Engineer: The target is an RNA-binding protein from Sphingomonadales, or possibly one domain of it: MRVDKFLWFTRLTKTRAMAQAVAAGGHMRIDGRVIDRAHINVAPGNVLSFPLHDRVRVIRIEALPVRRGPAPEARACYSDLSPPPVDGGLAGT

The starting design is an 89-residue minibinder: QKYKTLINQLNRFVKMLRKKGMSRPARKFKKLRRRLKRFVRKGRRDKRMRKLLKKIETSFMKFIEKIGSERLKAAANQAMTTIDILLKQ

A model of the two together, with the target as the first chain:
């Protein structure tokens, strides 16, 4: 499955155009390797890191979506691996 | 700013390494974080800063080749993506 389609179907991006920009922008890594093409294929077990909305997201692909479905269906397709913020002793910032 | 973000990511990475008893990598990344903090305090944005960022990236790449910990790999990948952004500025 193309990585740009994955980003869009899983609602990691709001639009196809944003998914293509994220995948082609030169800052996405798949399993540690930088990619610069939006049509690179991805599979379950791949780890993606990419900038989105002023932060760097890190996710593992759990399943490939068959459609751009509701948010719960979309969230089931990946696990968020981004390190959590400072421990639970700090107020949210 | 992204440099402060990277410094914080390195600090957390060092703490994660210490929790797993990986003292040698923890010392290596602590040294790199210290150098980065110093360059940022001095306002350094030249070839030496770029060289340091690439050294940090290479160190992460070599480290993730050796480990099975998914959380450590994720933290390394996040930091490397932050470095990629900084190198394009």
């Amino acid at each position: 499955m193309r990585v740009d389609k994955f980003l869009w179907f899983t609602r990691l991006t709001k639009t196809r155009a944003m998914a293509q920009a994220v995948a082609a922008g030169g800052h996405m890594r798949i399993d540690g390797r930088v990619i610069d093409r939006a049509h690179i294929n991805v599979a379950p077990g791949n780890v993606l890191s990419f900038p989105l909305h002023d932060r760097v997201r890190v996710i593992r692909i759990e399943a490939l979506p068959v459609r751009r479905g509701p948010a719960p269906e979309a969230r089931a397709c990946y696990s968020d691996l981004s390190p959590p913020p400072v421990d639970g002793g700090l107020a949210g910032t | 700013q992204k440099y402060k973000t990277l410094i914080n990511q390195l600090n957390r990475f060092v703490k994660m390494l210490r929790k797993k008893g990986m003292s040698r990598p923890a010392r290596k990344f602590k040294k790199l974080r210290r150098r980065l903090k110093r360059f940022v305090r001095k306002g350094r944005r030249d070839k030496r800063m770029r060289k340091l960022l690439k050294k940090i990236e290479t160190s992460f790449m070599k480290f993730i080749e050796k480990i099975g910990s998914e959380r450590l790999k994720a933290a390394a990948n996040q930091a490397m993506t932050t470095i990629d952004i900084l190198l394009k500025q």

How does it sit?

Analyst: All structures and binding effects here are computed, not measured, and may be mistaken. The binder lays helix 4 across the target's strands, with T81 hydrogen-bonding to target S49 and Q78 to the backbone of target V56. Binder E57 and D84 form salt bridges with target R29, and E70 forms one with target R60. From helix 1, R12 rests on target P83.

Engineer: The first trial is E57D/N77L. E57, in helix 3, pairs with target R29, while N77, in helix 4, grazes target G32, V47 and S49. Where does the variant stand against the start?

Analyst: Far ahead in predicted binding, so both substitutions carry forward. D57 keeps the salt bridge, and L77 brushes the same residues plus target V58. These modest changes don't explain so large a gain, and neither substitution can take sole credit.

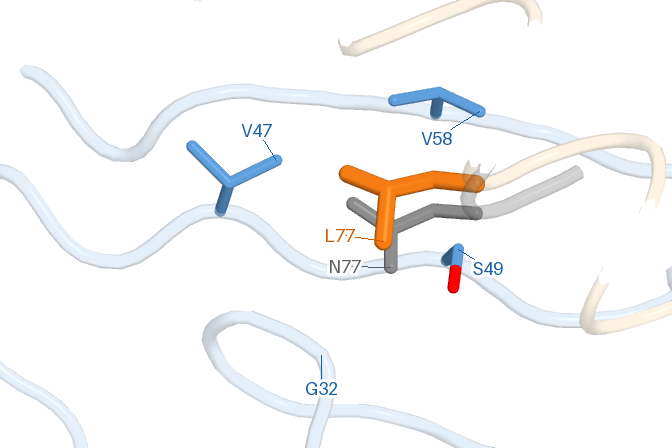
N77L beside target G32, V47, S49 and V58, with the old side chain gray, the new one orange and target residues blue. Here and below, any dashes link polar atoms that lie close in one sampled model; the description keeps to bonds found in a majority of the models.

Engineer: Next is K15R/E70R. K15, in helix 1, has no lasting target contact; E70 pairs with target R60 and packs against L81. Does this damage the interface?

Analyst: Yes, predicted binding suffers relative to the best design so far. R15 stays unengaged. R70 still touches target L81 but puts a positive charge beside R60, probably turning attraction into repulsion.

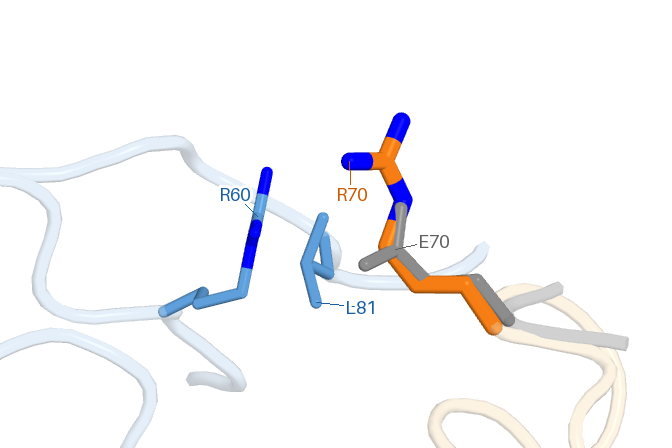
E70R with target R60 and L81.

Engineer: With K15R/E70P, proline replaces that same salt-bridging glutamate. Would the binder hold on more firmly?

Analyst: No, less firmly, the prediction says. Neither new residue keeps a target contact. Losing the salt bridge could explain both setbacks, though proline can also distort a helix, and both trials include K15R.

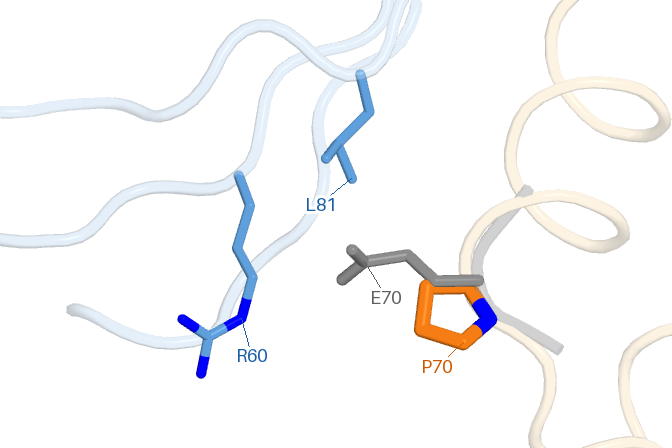
E70P with target R60 and L81.

Engineer: L77 lightly touches target G32, V47, S49 and V58, and K88, late in helix 4, rests on target H27. How would L77K/K88E change the interaction?

Analyst: It is predicted to weaken it. E88 gains a hydrogen bond to target H27, while K77 only skims V47 and S49. A charge may sit poorly beside those uncharged residues, but either substitution could be responsible.

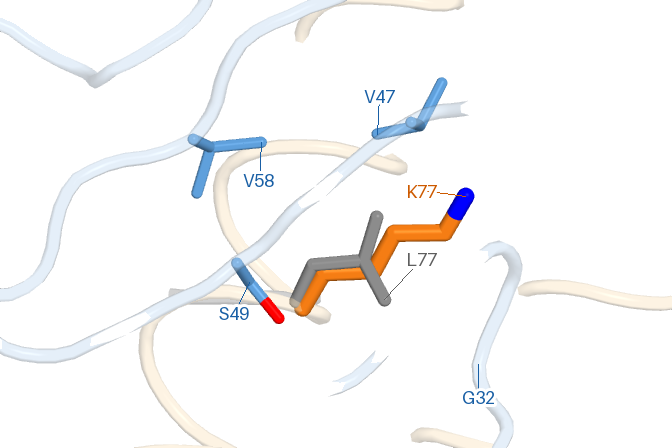
L77K with target G32, V47, S49 and V58.

Engineer: D84, in helix 4, packs against target H27 and pairs with R29. Is D84T predicted to bind more strongly?

Analyst: Yes, and it becomes the best design so far. T84 keeps the packing and hydrogen-bonds to target R29, which also gains a bond to the backbone of binder M80. With binder D57 already supplying a countercharge, a small neutral polar residue may fit better than another acid.

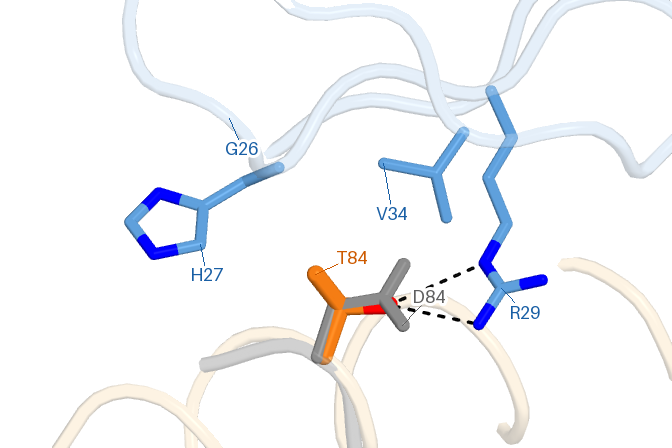
D84T with target G26, H27, R29 and V34.

Engineer: In this design, Q78 packs against target V56 and P83. Describe the change in predicted affinity from Q78F.

Analyst: It falls sharply. F78 keeps both contacts and adds target V58, so the contacts alone don't explain it. A bulky, rigid ring may disturb how helix 4 settles on the strands.

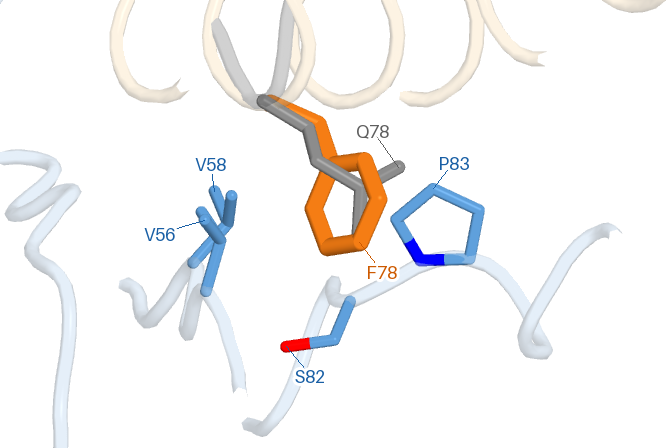
Q78F with target V56, V58, S82 and P83.

Engineer: Neither K2 in helix 1 nor L86 in helix 4 makes a stable target contact. Where does K2V/L86I stand against the best design so far?

Analyst: Ahead in predicted binding, and both substitutions are kept. V2 packs against target L90 and G92, and its backbone hydrogen-bonds to that of A91. Binder T5 and N8 also bond to the backbone of target G89 and D87. Helix 1 appears to catch the target's C-terminal tail. I86 makes no contact, which points toward V2 without isolating it.

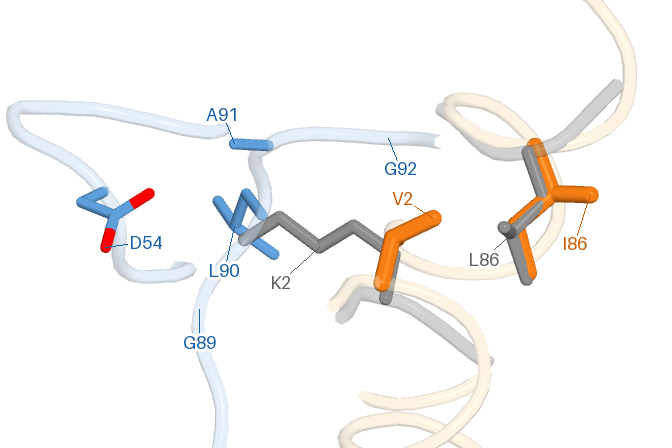
K2V/L86I, with target D54, G89, L90, A91 and G92.

Engineer: V2 now holds that tail, and Q78 hydrogen-bonds to the backbone of target V56 alongside its packing. Does V2K/Q78F harm the interface?

Analyst: Yes, predicted binding suffers badly. K2 merely grazes target T93, and binder N8 loses its bond to the tail. F78 again adds target V58 but cannot make the side-chain hydrogen bond. Both substitutions plausibly contribute.

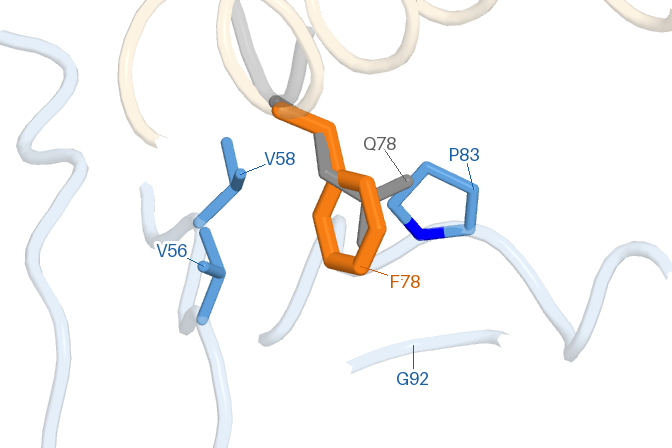
Q78F with target V56, V58, P83 and G92.

Engineer: Q1, at the binder's tip, brushes target G89, A91 and T93, and Q78 still bonds to target V56. Would Q1E/Q78E hold on more firmly?

Analyst: No, about as firmly as before in the prediction, so it isn't adopted. E1 skims the tail. E78 keeps the packing on target V56 and P83 but loses the hydrogen bond, suggesting that size and shape matter more here than that bond.

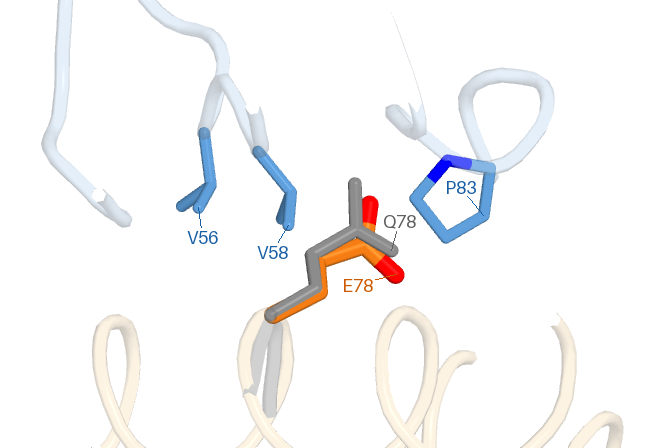
Q78E with target V56, V58 and P83.

Engineer: How would D57E/Q78E change the interaction, given D57's salt bridge to target R29 and those same Q78 contacts?

Analyst: The predicted effect is negligible, so the best design so far stays. E57 keeps the salt bridge and E78 packs as before, though a few neighboring contacts drop away. Either acid seems able to serve target R29.

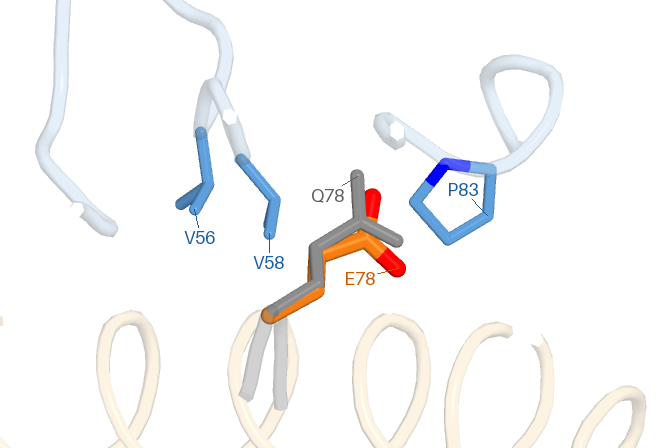
Q78E with target V56, V58 and P83.

Engineer: Q1V/E70N replaces the glutamine grazing the tail and the glutamate paired with target R60. Is it predicted to bind more strongly?

Analyst: No, more weakly. V1 still only brushes the tail, while N70 loses the salt bridge and the packing on target L81. Arginine, proline and asparagine at 70 all accompany a decline, so glutamate probably matters, although it is never replaced alone.

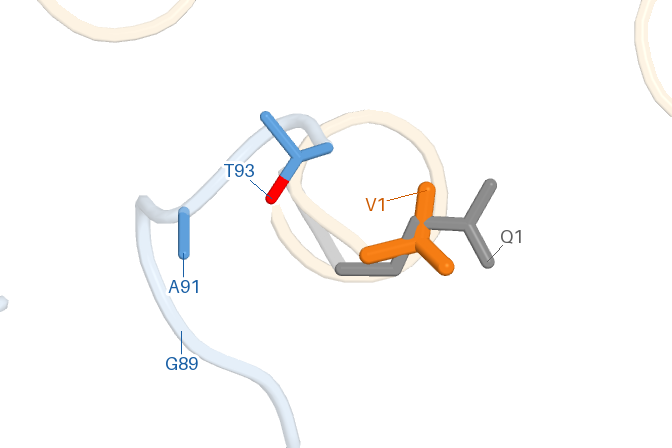
Q1V with target G89, A91 and T93.

Engineer: R45 lies in a binder loop with no lasting target contact, and L77 now packs against target V47. What does R45L/L77Q do to predicted affinity?

Analyst: It holds steady, and the pair is set aside. L45 stays unengaged. Q77 hydrogen-bonds to target S49 and the backbone of R29, G32 and V47. Those bonds may only repay the cost of taking a polar group out of water.

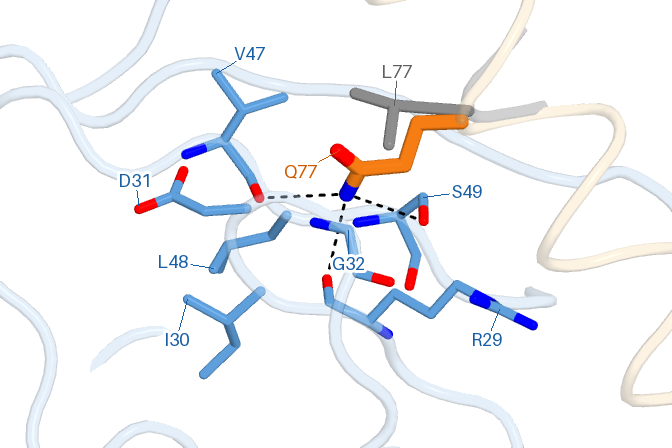
L77Q with target R29, I30, D31, G32, V47, L48 and S49.

Engineer: Q1 skims the tail, and R12 now hydrogen-bonds to the backbone of target P84. Where does Q1W/R12N stand?

Analyst: Far behind the best design so far in predicted binding. W1 packs against target D54, N12 hardly reaches P83, and binder V2 and T5 lose their tail hydrogen bonds. The shorter asparagine, the bulky tryptophan or both may dislodge the tail.

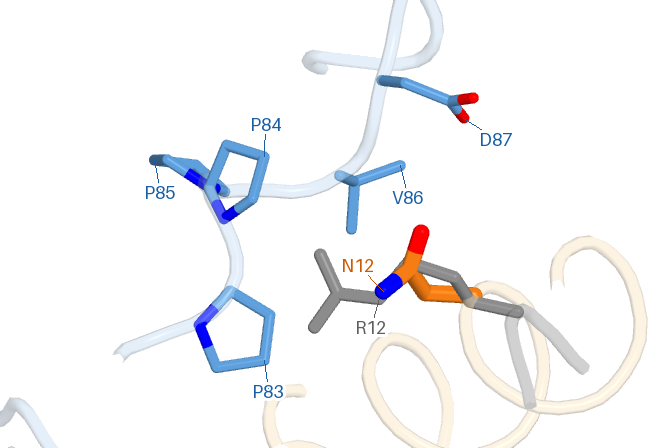
R12N with target P83, P84, P85, V86 and D87.

Engineer: Take Q78F alone, now with V2 in place and Q78 bonded to the backbone of target V56. Does it damage the interface?

Analyst: Yes, predicted binding suffers, though the drop is smaller than in the earlier phenylalanine trials. F78 touches target V56, V58 and P83 without the hydrogen bond. Since glutamate loses that bond with no evident penalty, the ring's bulk is the likelier problem.

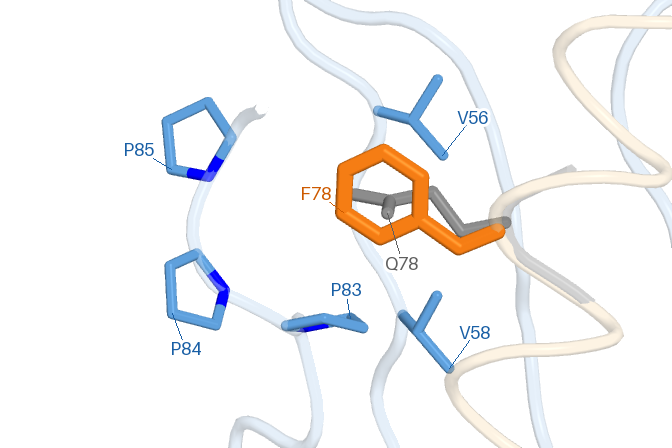
Q78F with target V56, V58, P83, P84 and P85.

Engineer: K88 packs against target G26 and H27 and bonds to the G26 backbone. Would K88N hold on more firmly?

Analyst: No, the predicted grip is about the same, so lysine stays. N88 keeps the backbone bond and adds one to target H27. Positive charge seems dispensable here.

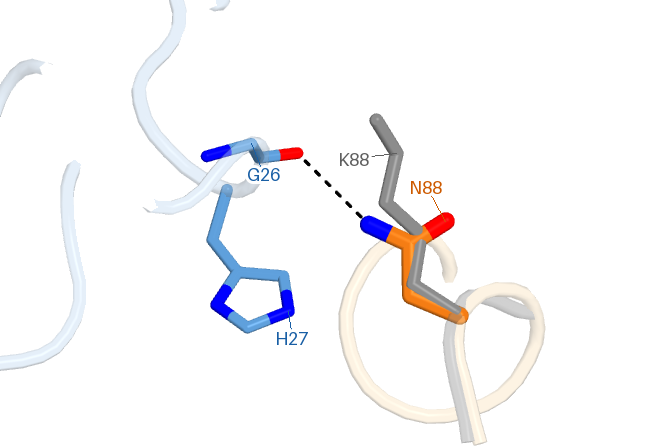
K88N with target G26 and H27.

Engineer: I85, in helix 4, packs against target H27, P51 and L90. How would I85V change the interaction?

Analyst: It is predicted to make little difference and isn't kept. V85 loses target L90, and binder V2 and Q78 lose their hydrogen bonds, but the remaining packing on target H27 and P51 may suffice.

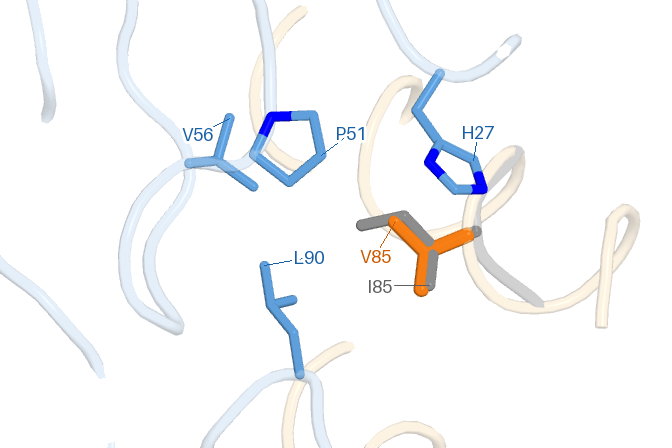
I85V with target H27, P51, V56 and L90.

Engineer: Which design is best overall?

Analyst: The one carrying K2V/E57D/N77L/D84T/L86I, which has a confidently modelled interface and is predicted to bind far better than the start: QVYKTLINQLNRFVKMLRKKGMSRPARKFKKLRRRLKRFVRKGRRDKRMRKLLKKIDTSFMKFIEKIGSERLKAAALQAMTTITIILKQ

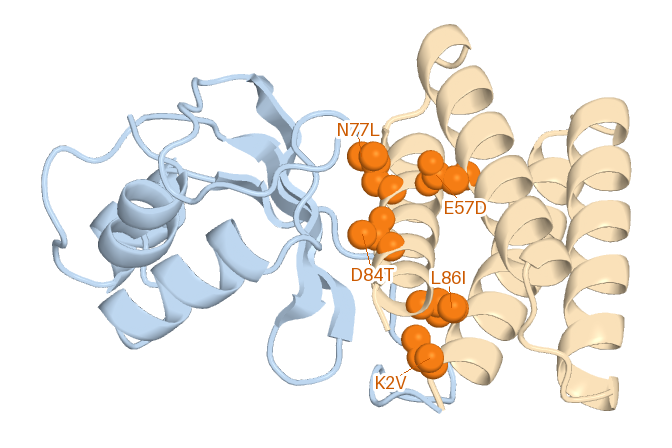
The final complex, with the target pale blue, the binder pale orange and side chains that differ from the start as orange spheres.

Engineer: What does this target want from a binder?

Analyst: The predictions favor helix 4 lying across the strands, with glutamate at 70 for target R60, and either acid at 57 plus threonine at 84 for target R29. They accept leucine or glutamine at 77, glutamine or glutamate at 78, isoleucine or valine at 85, and lysine or asparagine at 88. T81 sits against target S49, F50 and V56, but no trial varies it. In helix 1, they favor valine at 2 and keeping R12, apparently to hold the target's tail.

The clearest things to avoid are phenylalanine at 78 and giving up E70. The pairs L77K/K88E and Q1W/R12N are also disfavored, and extra contacts alone do not promise better predicted binding.